Client: What is the target, and where does the binder sit?

Consultant: It is a PIN domain-containing protein from Clostridium, possibly just one domain of it. Our nanobody sits on a mostly helical surface that mixes aromatic and leucine side chains with charged ones. All structures and outcomes here are computed, with changes in binding reflecting how a model rates each variant's predicted interface.

Client: The target sequence is: MTYNGKYDCLILDADIYYKLVQFEDINAFVKIIDNITDKAYIHEYVYKEEILTKREQLEQLIAVKKLEILYPRNILDKIGYSVYKDSFKILCEEYIGLENLCKRHGHLGEVYSLAIAKALSITIFMSDEGGLKPIIKRLLNTGINDINMFRLKNIIHWIRHNPECDITRREAKKIFCYTCSKGNIKNRKRCFDDIWKI

The starting nanobody is: QVQLVESGGGLVQPGGSLRLSCVDSRSIDDTVVENWYRQAPGKERELVAALSFSGRTAYADSVKGRFTISRDNAKNTVYLQMRDLKPEDTAVYYCNLFLFGGYGNGPWGQGTQVTVSS

A model of the two together, with the target as the first chain:
């Protein structure tokens, strides 16, 4: 797929959802999704268990099909479901780890999302979890239908080069710098300037 | 429905050994991790040992080298072999399963009491 073309589909996690809907006046989620992809998905687990606030916005986006919920048993055939289960189990062991998994670690949304992305050949995962890229490369990617992470910085870079999405530099800076931990703001502003400069 | 039945607890002197058993009635391929937890009076339930679907194990620091988790697939039974028991090991011990699709919450059994006392 070309750099400036639409992706066929993508899957995103709860953290990216929250960051893109935090500033209602910007309407960033809709502006980005309408221009970057034909279909945006979340896993059933993310919908039910991780997005616990901003539910009215979430339901509105689903109702108008700007965001669709993947229900694995409804969409996967037998072979796909086997791939989904095996990918989930491997990620639980190798990414979360046995010690952390038994503590009901908060990484299950990422694991479910990556597992169904593998099973459905979804090649774009929007997530701002910095430790996932090596894990995806080692455990899931084979050279065919590889999963590529699209972190917040990648979304900002895309906005810079896609002015049709109607998000200004000031709005993009607000999204990047003020949706993260407040102790990080000075460093985030410097990082934003680097991203926007290209 | 998953039913877990723990057994093998009892009263033992310090330095002694016990083997706990957990019979798992499930026959499906959804188990990711099989666990032993314990809960001492007035404390939160804590992980003691874990065994993954691939055979990897993990142990709490307090029991490493003394406890061994294992599984007999023919009997659908998970074991916790406890050696060199200490008064600090006194607790109710529970087995529990982490299941694919089950959001991390498996059922709990009644547990089995382990008491280490002179």

How do they meet?

Consultant: Numbering runs sequentially along each chain, without an antibody scheme. The binder's CDR1 loop lies against target Lys85, Phe88 and Lys89, CDR2 against Glu93 and Leu98, and CDR3 against several aromatics and leucines. Each candidate carries binder substitutions and is compared with the parent, the best design so far.

Client: What about phenylalanine 100 to glycine with glycine 104 to leucine?

Consultant: That candidate ranks far lower. Phe100 rests against target Tyr81, Tyr84, Lys85 and Phe88, a surface glycine has no side chain to cover. Leu104 finds no lasting contact. The missing ring is a likely cause, though the substitutions aren't separated.

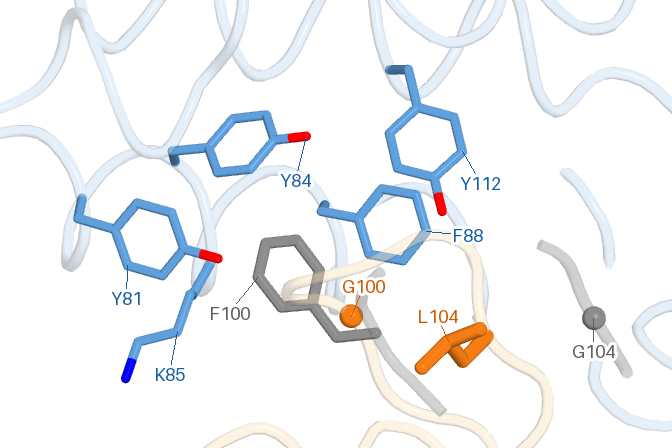
Phenylalanine 100 to glycine and glycine 104 to leucine near target Tyr84 and Phe88, with old side chains gray, new ones orange and target residues blue. In every panel, a dashed line is a polar contact in that particular model; a bond that most other predictions lack is treated as absent in the text.

Client: Alanine 50 to threonine, with serine 54 to aspartate?

Consultant: It falls far below the parent. Ala50 touches target Leu98 and Ser54 hydrogen-bonds to target Glu93, but the candidate cannot be placed reliably. Aspartate might repel that glutamate, though there are no new contacts to check this against.

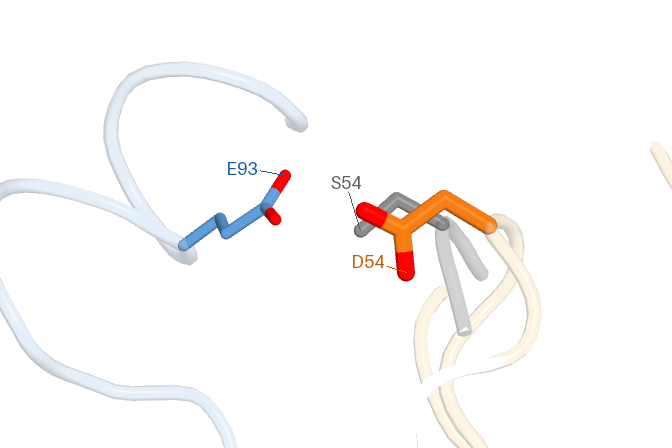
Serine 54 to aspartate, with target Glu93.

Client: Phenylalanine 53 to glutamine, plus phenylalanine 98 to valine?

Consultant: The pair ranks lower. Gln53 trades packing against target Lys89, Ile90 and Glu93 for a hydrogen bond to Lys89. Val98 no longer reaches target Phe88, Leu101 and Leu108. Both give up nonpolar contact, so either could be responsible.

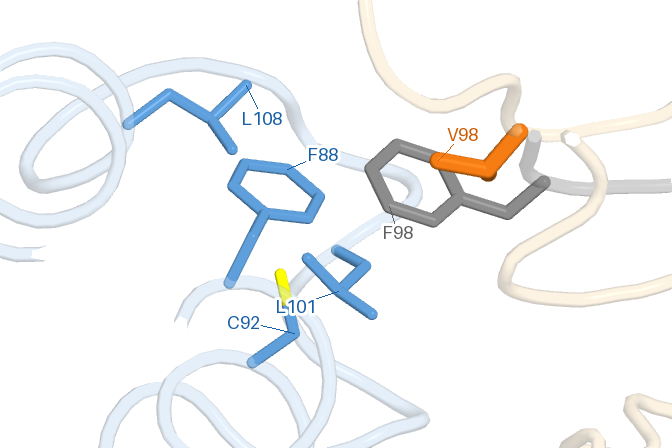
Phenylalanine 98 to valine, with target Phe88, Leu101 and Leu108.

Client: Arginine 56 to methionine and glycine 104 to tyrosine?

Consultant: This ranks lower too. Methionine still touches target Glu93 but, being uncharged, loses arginine's salt bridges to Glu93 and Glu94. Tyr104 gains a hydrogen bond to target Glu49 and packs against target Lys103 and Arg104, apparently without compensating.

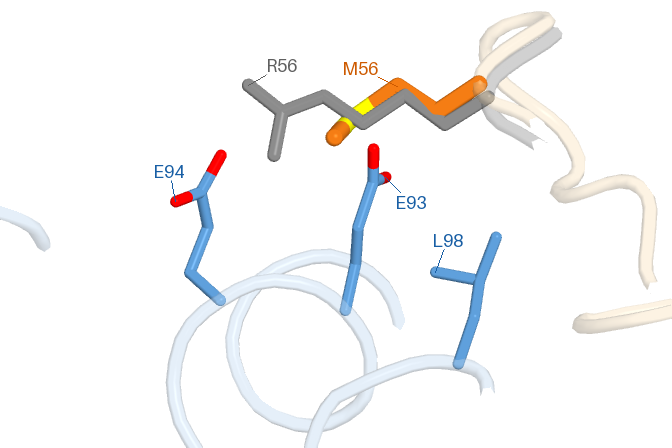
Arginine 56 to methionine, with target Glu93 and Glu94.

Client: Suppose we change serine 52 to threonine and serine 54 to asparagine.

Consultant: The ranking drops. Both serines hydrogen-bond to target Glu93. Asn54 keeps its bond, while Thr52 retains only the contact with target Leu98. Threonine's extra methyl may keep its hydroxyl from aligning with the glutamate.

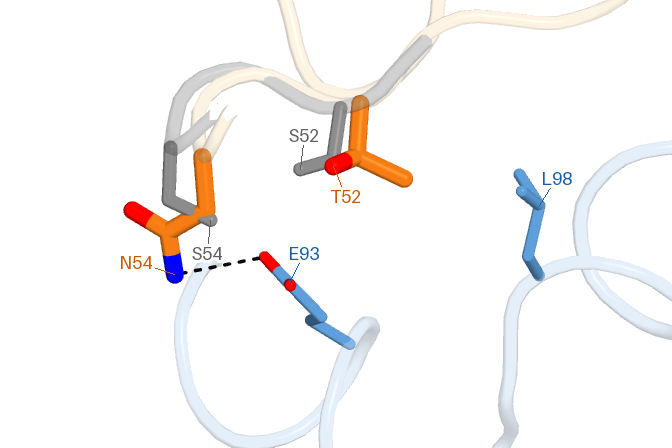
Serine 52 to threonine and serine 54 to asparagine, with target Glu93 and Leu98.

Client: Threonine 57 to alanine, with glycine 106 to asparagine?

Consultant: This candidate ranks higher and becomes the parent. Position 57 only grazes target Leu98 either way, and 106 stays clear of the target, so their contacts don't explain it. Elsewhere, binder Tyr103 gains a hydrogen bond to target Glu44 and contact with His43, while several contacts with target Cys102 disappear. The effect may be indirect.

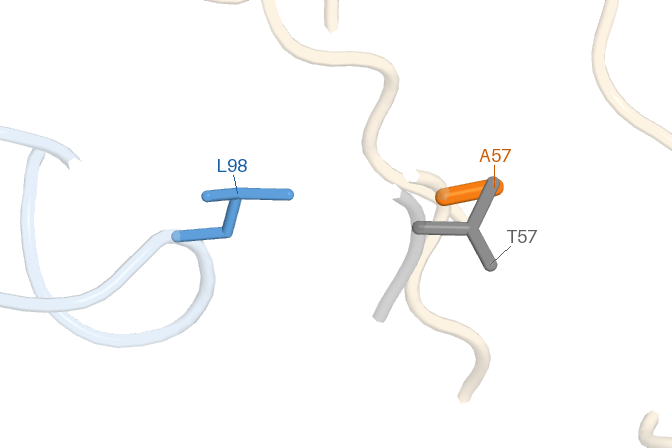
Threonine 57 to alanine, with target Leu98.

Client: Threonine 31 to methionine and tyrosine 103 to lysine?

Consultant: Together they rank much lower. Tyr103 spans target His43, Glu44, Tyr45, Glu49 and Tyr112, whereas lysine holds only Glu49, with a salt bridge. Met31 adds a backbone hydrogen bond to target Lys89. Those gains seem a poor exchange for the ring's broad coverage.

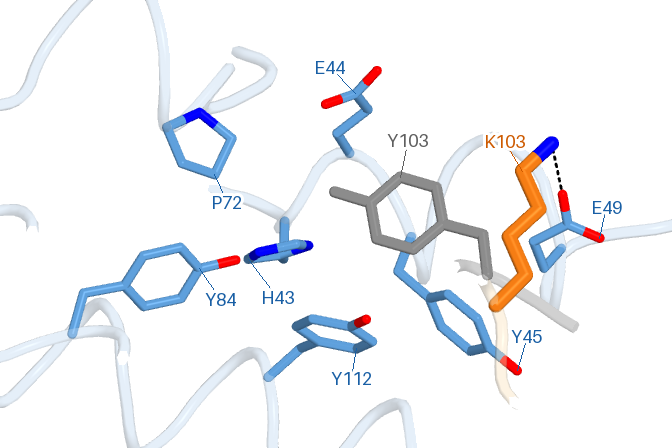
Tyrosine 103 to lysine, with target Glu44, Tyr45, Glu49 and Tyr112.

Client: What of alanine 58 to leucine, phenylalanine 98 to tyrosine and glycine 101 to phenylalanine?

Consultant: The trio lands far lower. Leu58 touches target Leu98 and Glu99, as alanine does in the parent. Tyr98 loses target Phe88 and Cys102, perhaps because a hydroxyl suits that nonpolar spot poorly. Phe101 loses glycine's backbone hydrogen bond to target Tyr112 and merely brushes Arg73. None can be blamed alone.

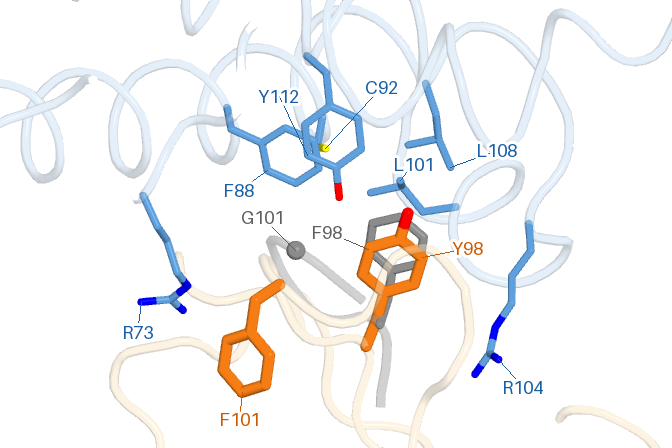
Phenylalanine 98 to tyrosine and glycine 101 to phenylalanine, with target Arg73, Phe88 and Tyr112.

Client: Serine 52 to leucine, with tyrosine 103 to arginine?

Consultant: It ranks far lower. Leu52 lies against target Glu93 and Leu98 but cannot supply serine's hydrogen bond. Arg103 gives up tyrosine's contacts and only skims target Tyr45. Despite the nearby glutamates, positive charge doesn't appear to replace the ring.

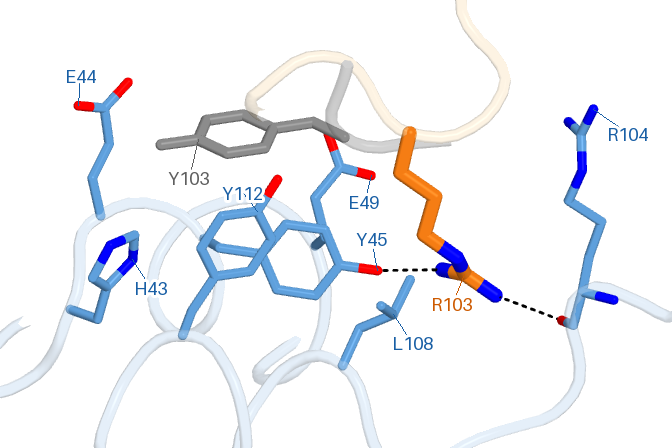
Tyrosine 103 to arginine, with target Glu44, Tyr45 and Glu49.

Client: Threonine 31 to isoleucine and alanine 58 to tryptophan?

Consultant: These rank higher, and both enter the parent. Ile31, like threonine, hardly meets target Lys89. Trp58 keeps alanine's partners, target Leu98 and Glu99. Its broad ring may cover them more fully, but no new partner explains the gain, and Ile31 could contribute.

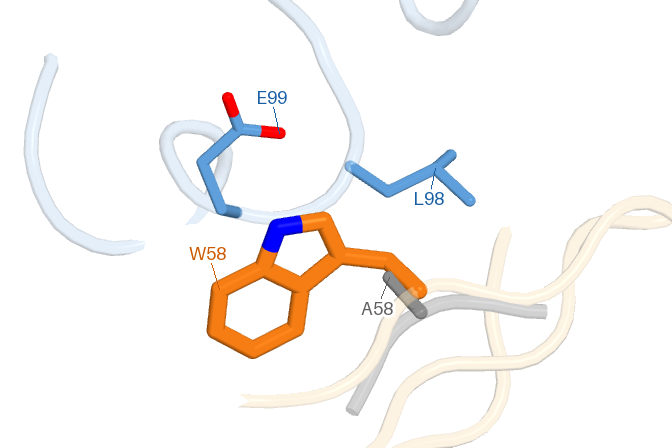
Alanine 58 to tryptophan, with target Leu98 and Glu99.

Client: Isoleucine 28 to threonine, with glycine 101 to methionine?

Consultant: That ranks lower, and the binder shifts position. Met101 packs against target Tyr84 and Phe88, its backbone bonding to Arg73 instead of Tyr112. Residue 28 stays off the target. Binder Asp30 loses its salt bridge to target Lys85, and binder Val32 leaves Phe88 and Lys89, so the shift may cost more than it brings.

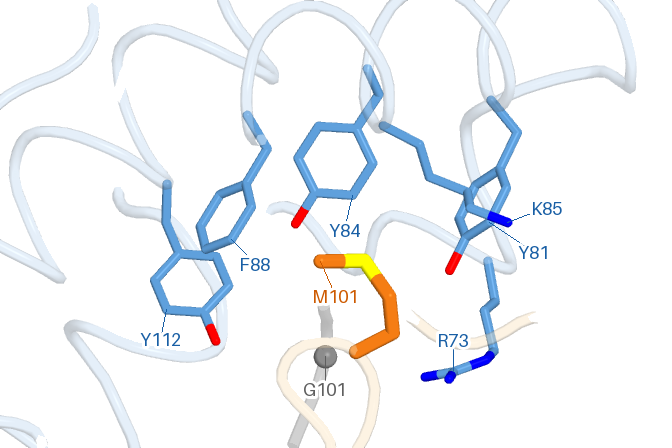
Glycine 101 to methionine, with target Arg73, Tyr84, Phe88 and Tyr112.

Client: Phenylalanine 53 to glutamine, serine 54 to histidine and tryptophan 58 to lysine?

Consultant: The result is a lower rank. Gln53 has no stable contact, and Lys58 keeps target Leu98 but loses Glu99. His54 preserves the hydrogen bond to target Glu93, although binder Ser52 loses its own. Removing two rings plausibly thins CDR2's packing.

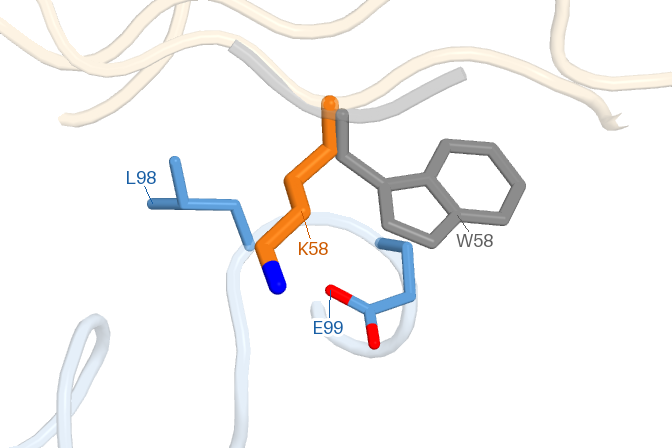
Tryptophan 58 to lysine, with target Leu98 and Glu99.

Client: Phenylalanine 53 to tyrosine, leucine 99 to phenylalanine and tyrosine 103 to asparagine?

Consultant: It ranks below the parent. Tyr53 loses target Ile90, and position 99 loses its faint contact with target Tyr112. Asn103 lacks tyrosine's packing and its hydrogen bond to target Glu44. That looks like the main loss, though it isn't isolated.

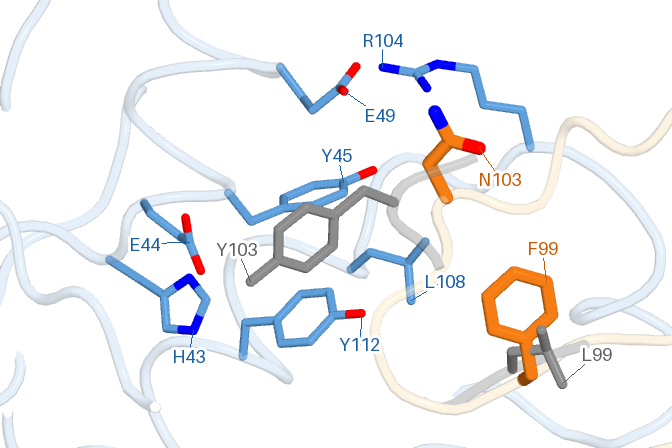
Tyrosine 103 to asparagine and leucine 99 to phenylalanine, with target Glu44, Tyr45 and Tyr112.

Client: Phenylalanine 53 to tryptophan, with phenylalanine 100 to valine?

Consultant: The rank is essentially unchanged, so the parent stays. Trp53 still packs against target Lys89 and Ile90 and adds hydrogen bonds to Glu93 and the Lys89 backbone. Val100 keeps target Lys85 and Phe88 and gains Lys89, but loses Tyr81, Tyr84 and Tyr112. A gain may offset a loss, or both may be tolerated.

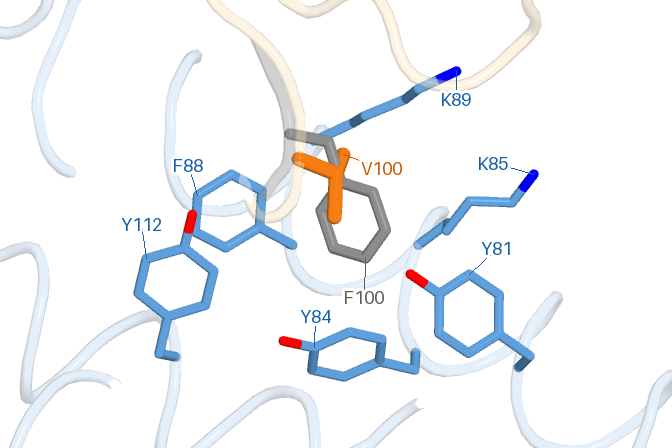
Phenylalanine 100 to valine, with target Tyr84, Lys85 and Phe88.

Client: Isoleucine 28 to threonine, valine 33 to serine and glycine 101 to methionine?

Consultant: This one ranks higher, and all three carry forward. Met101 packs against target Pro72, Arg73 and Tyr84 while keeping the backbone bond to Tyr112. Thr28 remains off the target, and Ser33 only brushes target Leu98 and Leu101, loosening valine's contact with the latter.

Client: How does that square with the earlier methionine candidate?

Consultant: Only Ser33 distinguishes them, so it makes the difference in this setting. A smaller side chain there may let the binder accommodate methionine without shifting.

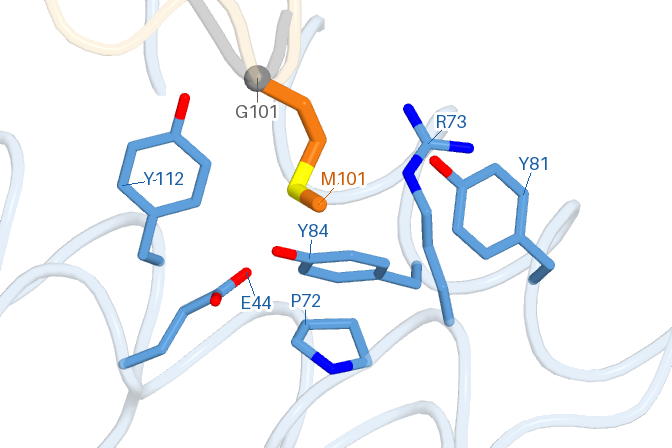
Glycine 101 to methionine, with target Pro72, Arg73, Tyr84 and Tyr112.

Client: What about tryptophan 58 to alanine and methionine 101 to glycine?

Consultant: Reverting those ranks lower. Ala58 keeps target Leu98 but loses Glu99. Gly101 keeps the backbone bond to target Tyr112 but loses Pro72, Arg73 and Tyr84. At least one of the larger side chains seems to help.

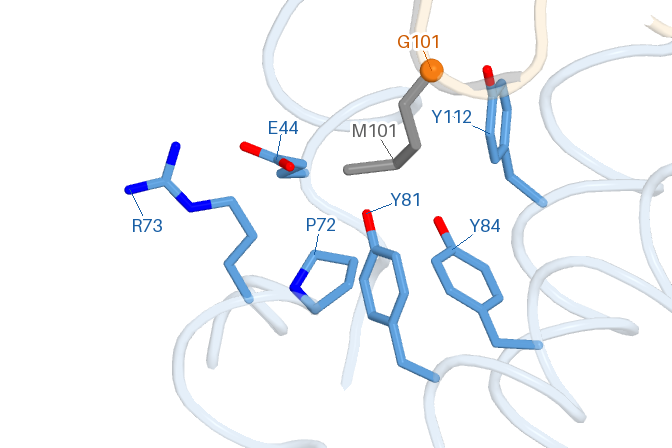
Methionine 101 to glycine, with target Pro72, Arg73 and Tyr84.

Client: And serine 52 to leucine, along with tryptophan 58 to alanine and methionine 101 to glycine?

Consultant: Now the rank is far lower. The reversions lose the same contacts, so the extra drop traces to Leu52. It forfeits the hydrogen bond to target Glu93, and neighbouring binder Phe53 loses target Ile90 and Glu93. As with threonine, the position appears to prefer serine's small, polar side chain.

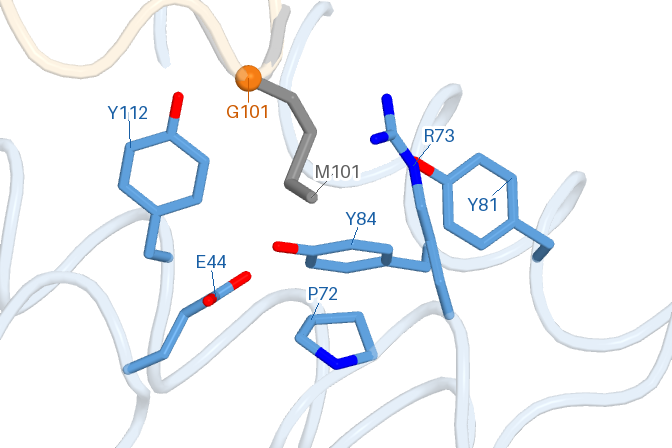
Methionine 101 to glycine, with target Pro72, Tyr84 and Tyr112.

Client: Serine 33 to tryptophan, with phenylalanine 100 to tyrosine?

Consultant: That candidate ranks much lower. Trp33 packs against target Leu98 and Leu101, while Tyr100 hydrogen-bonds to target Tyr84 but loses Tyr81. Nearby, binder Val32 leaves target Phe88 and binder Ser52 leaves Leu98. Tryptophan may crowd its neighbours, though the tyrosine could also be responsible.

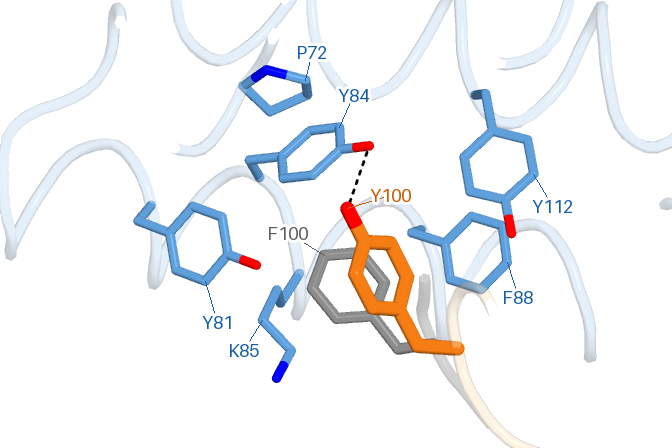
Phenylalanine 100 to tyrosine, with target Tyr81, Tyr84 and Phe88.

Client: Which design comes out best?

Consultant: The one carrying Thr28, Ile31, Ser33, Ala57, Trp58, Met101 and Asn106. It ranks far higher than the start, with a confidently predicted interface, although real binding is unknown.

Its sequence is: QVQLVESGGGLVQPGGSLRLSCVDSRSTDDIVSENWYRQAPGKERELVAALSFSGRAWYADSVKGRFTISRDNAKNTVYLQMRDLKPEDTAVYYCNLFLFMGYGNNPWGQGTQVTVSS

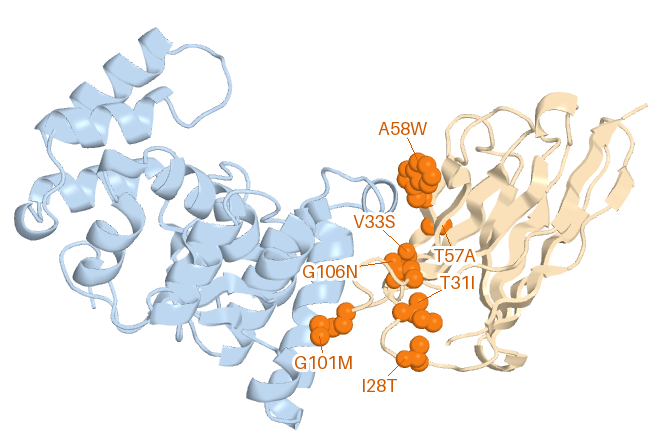
The final complex, with the target pale blue, the binder pale orange and side chains that differ from the start as orange spheres.

Client: So what does this target want from a binder?

Consultant: The predictions favor nonpolar coverage alongside specific polar contacts, though most evidence comes from combined substitutions. In CDR3, that means Phe98 against target Phe88, Leu101 and Leu108, Phe100 against target Tyr84 and Phe88, and Tyr103 across target Glu44, Tyr45 and Tyr112. Met101 is favored when paired with the small Ser33.

In CDR2, they favor rings at 53 and 58, with Ser52, Ser54 and Arg56 supplying hydrogen bonds and positive charge to target Glu93. In CDR1, the best design keeps Asp29 and Asp30 paired with target Lys85.

They disfavor enlarging Ser52, removing Arg56's charge and swapping Tyr103 for a charged or small polar residue. Aspartate at 54, tryptophan at 33, tyrosine at 98, and glycine or tyrosine at 100 also call for caution. Valine at 100 holds level alongside Trp53, so that ring may be negotiable.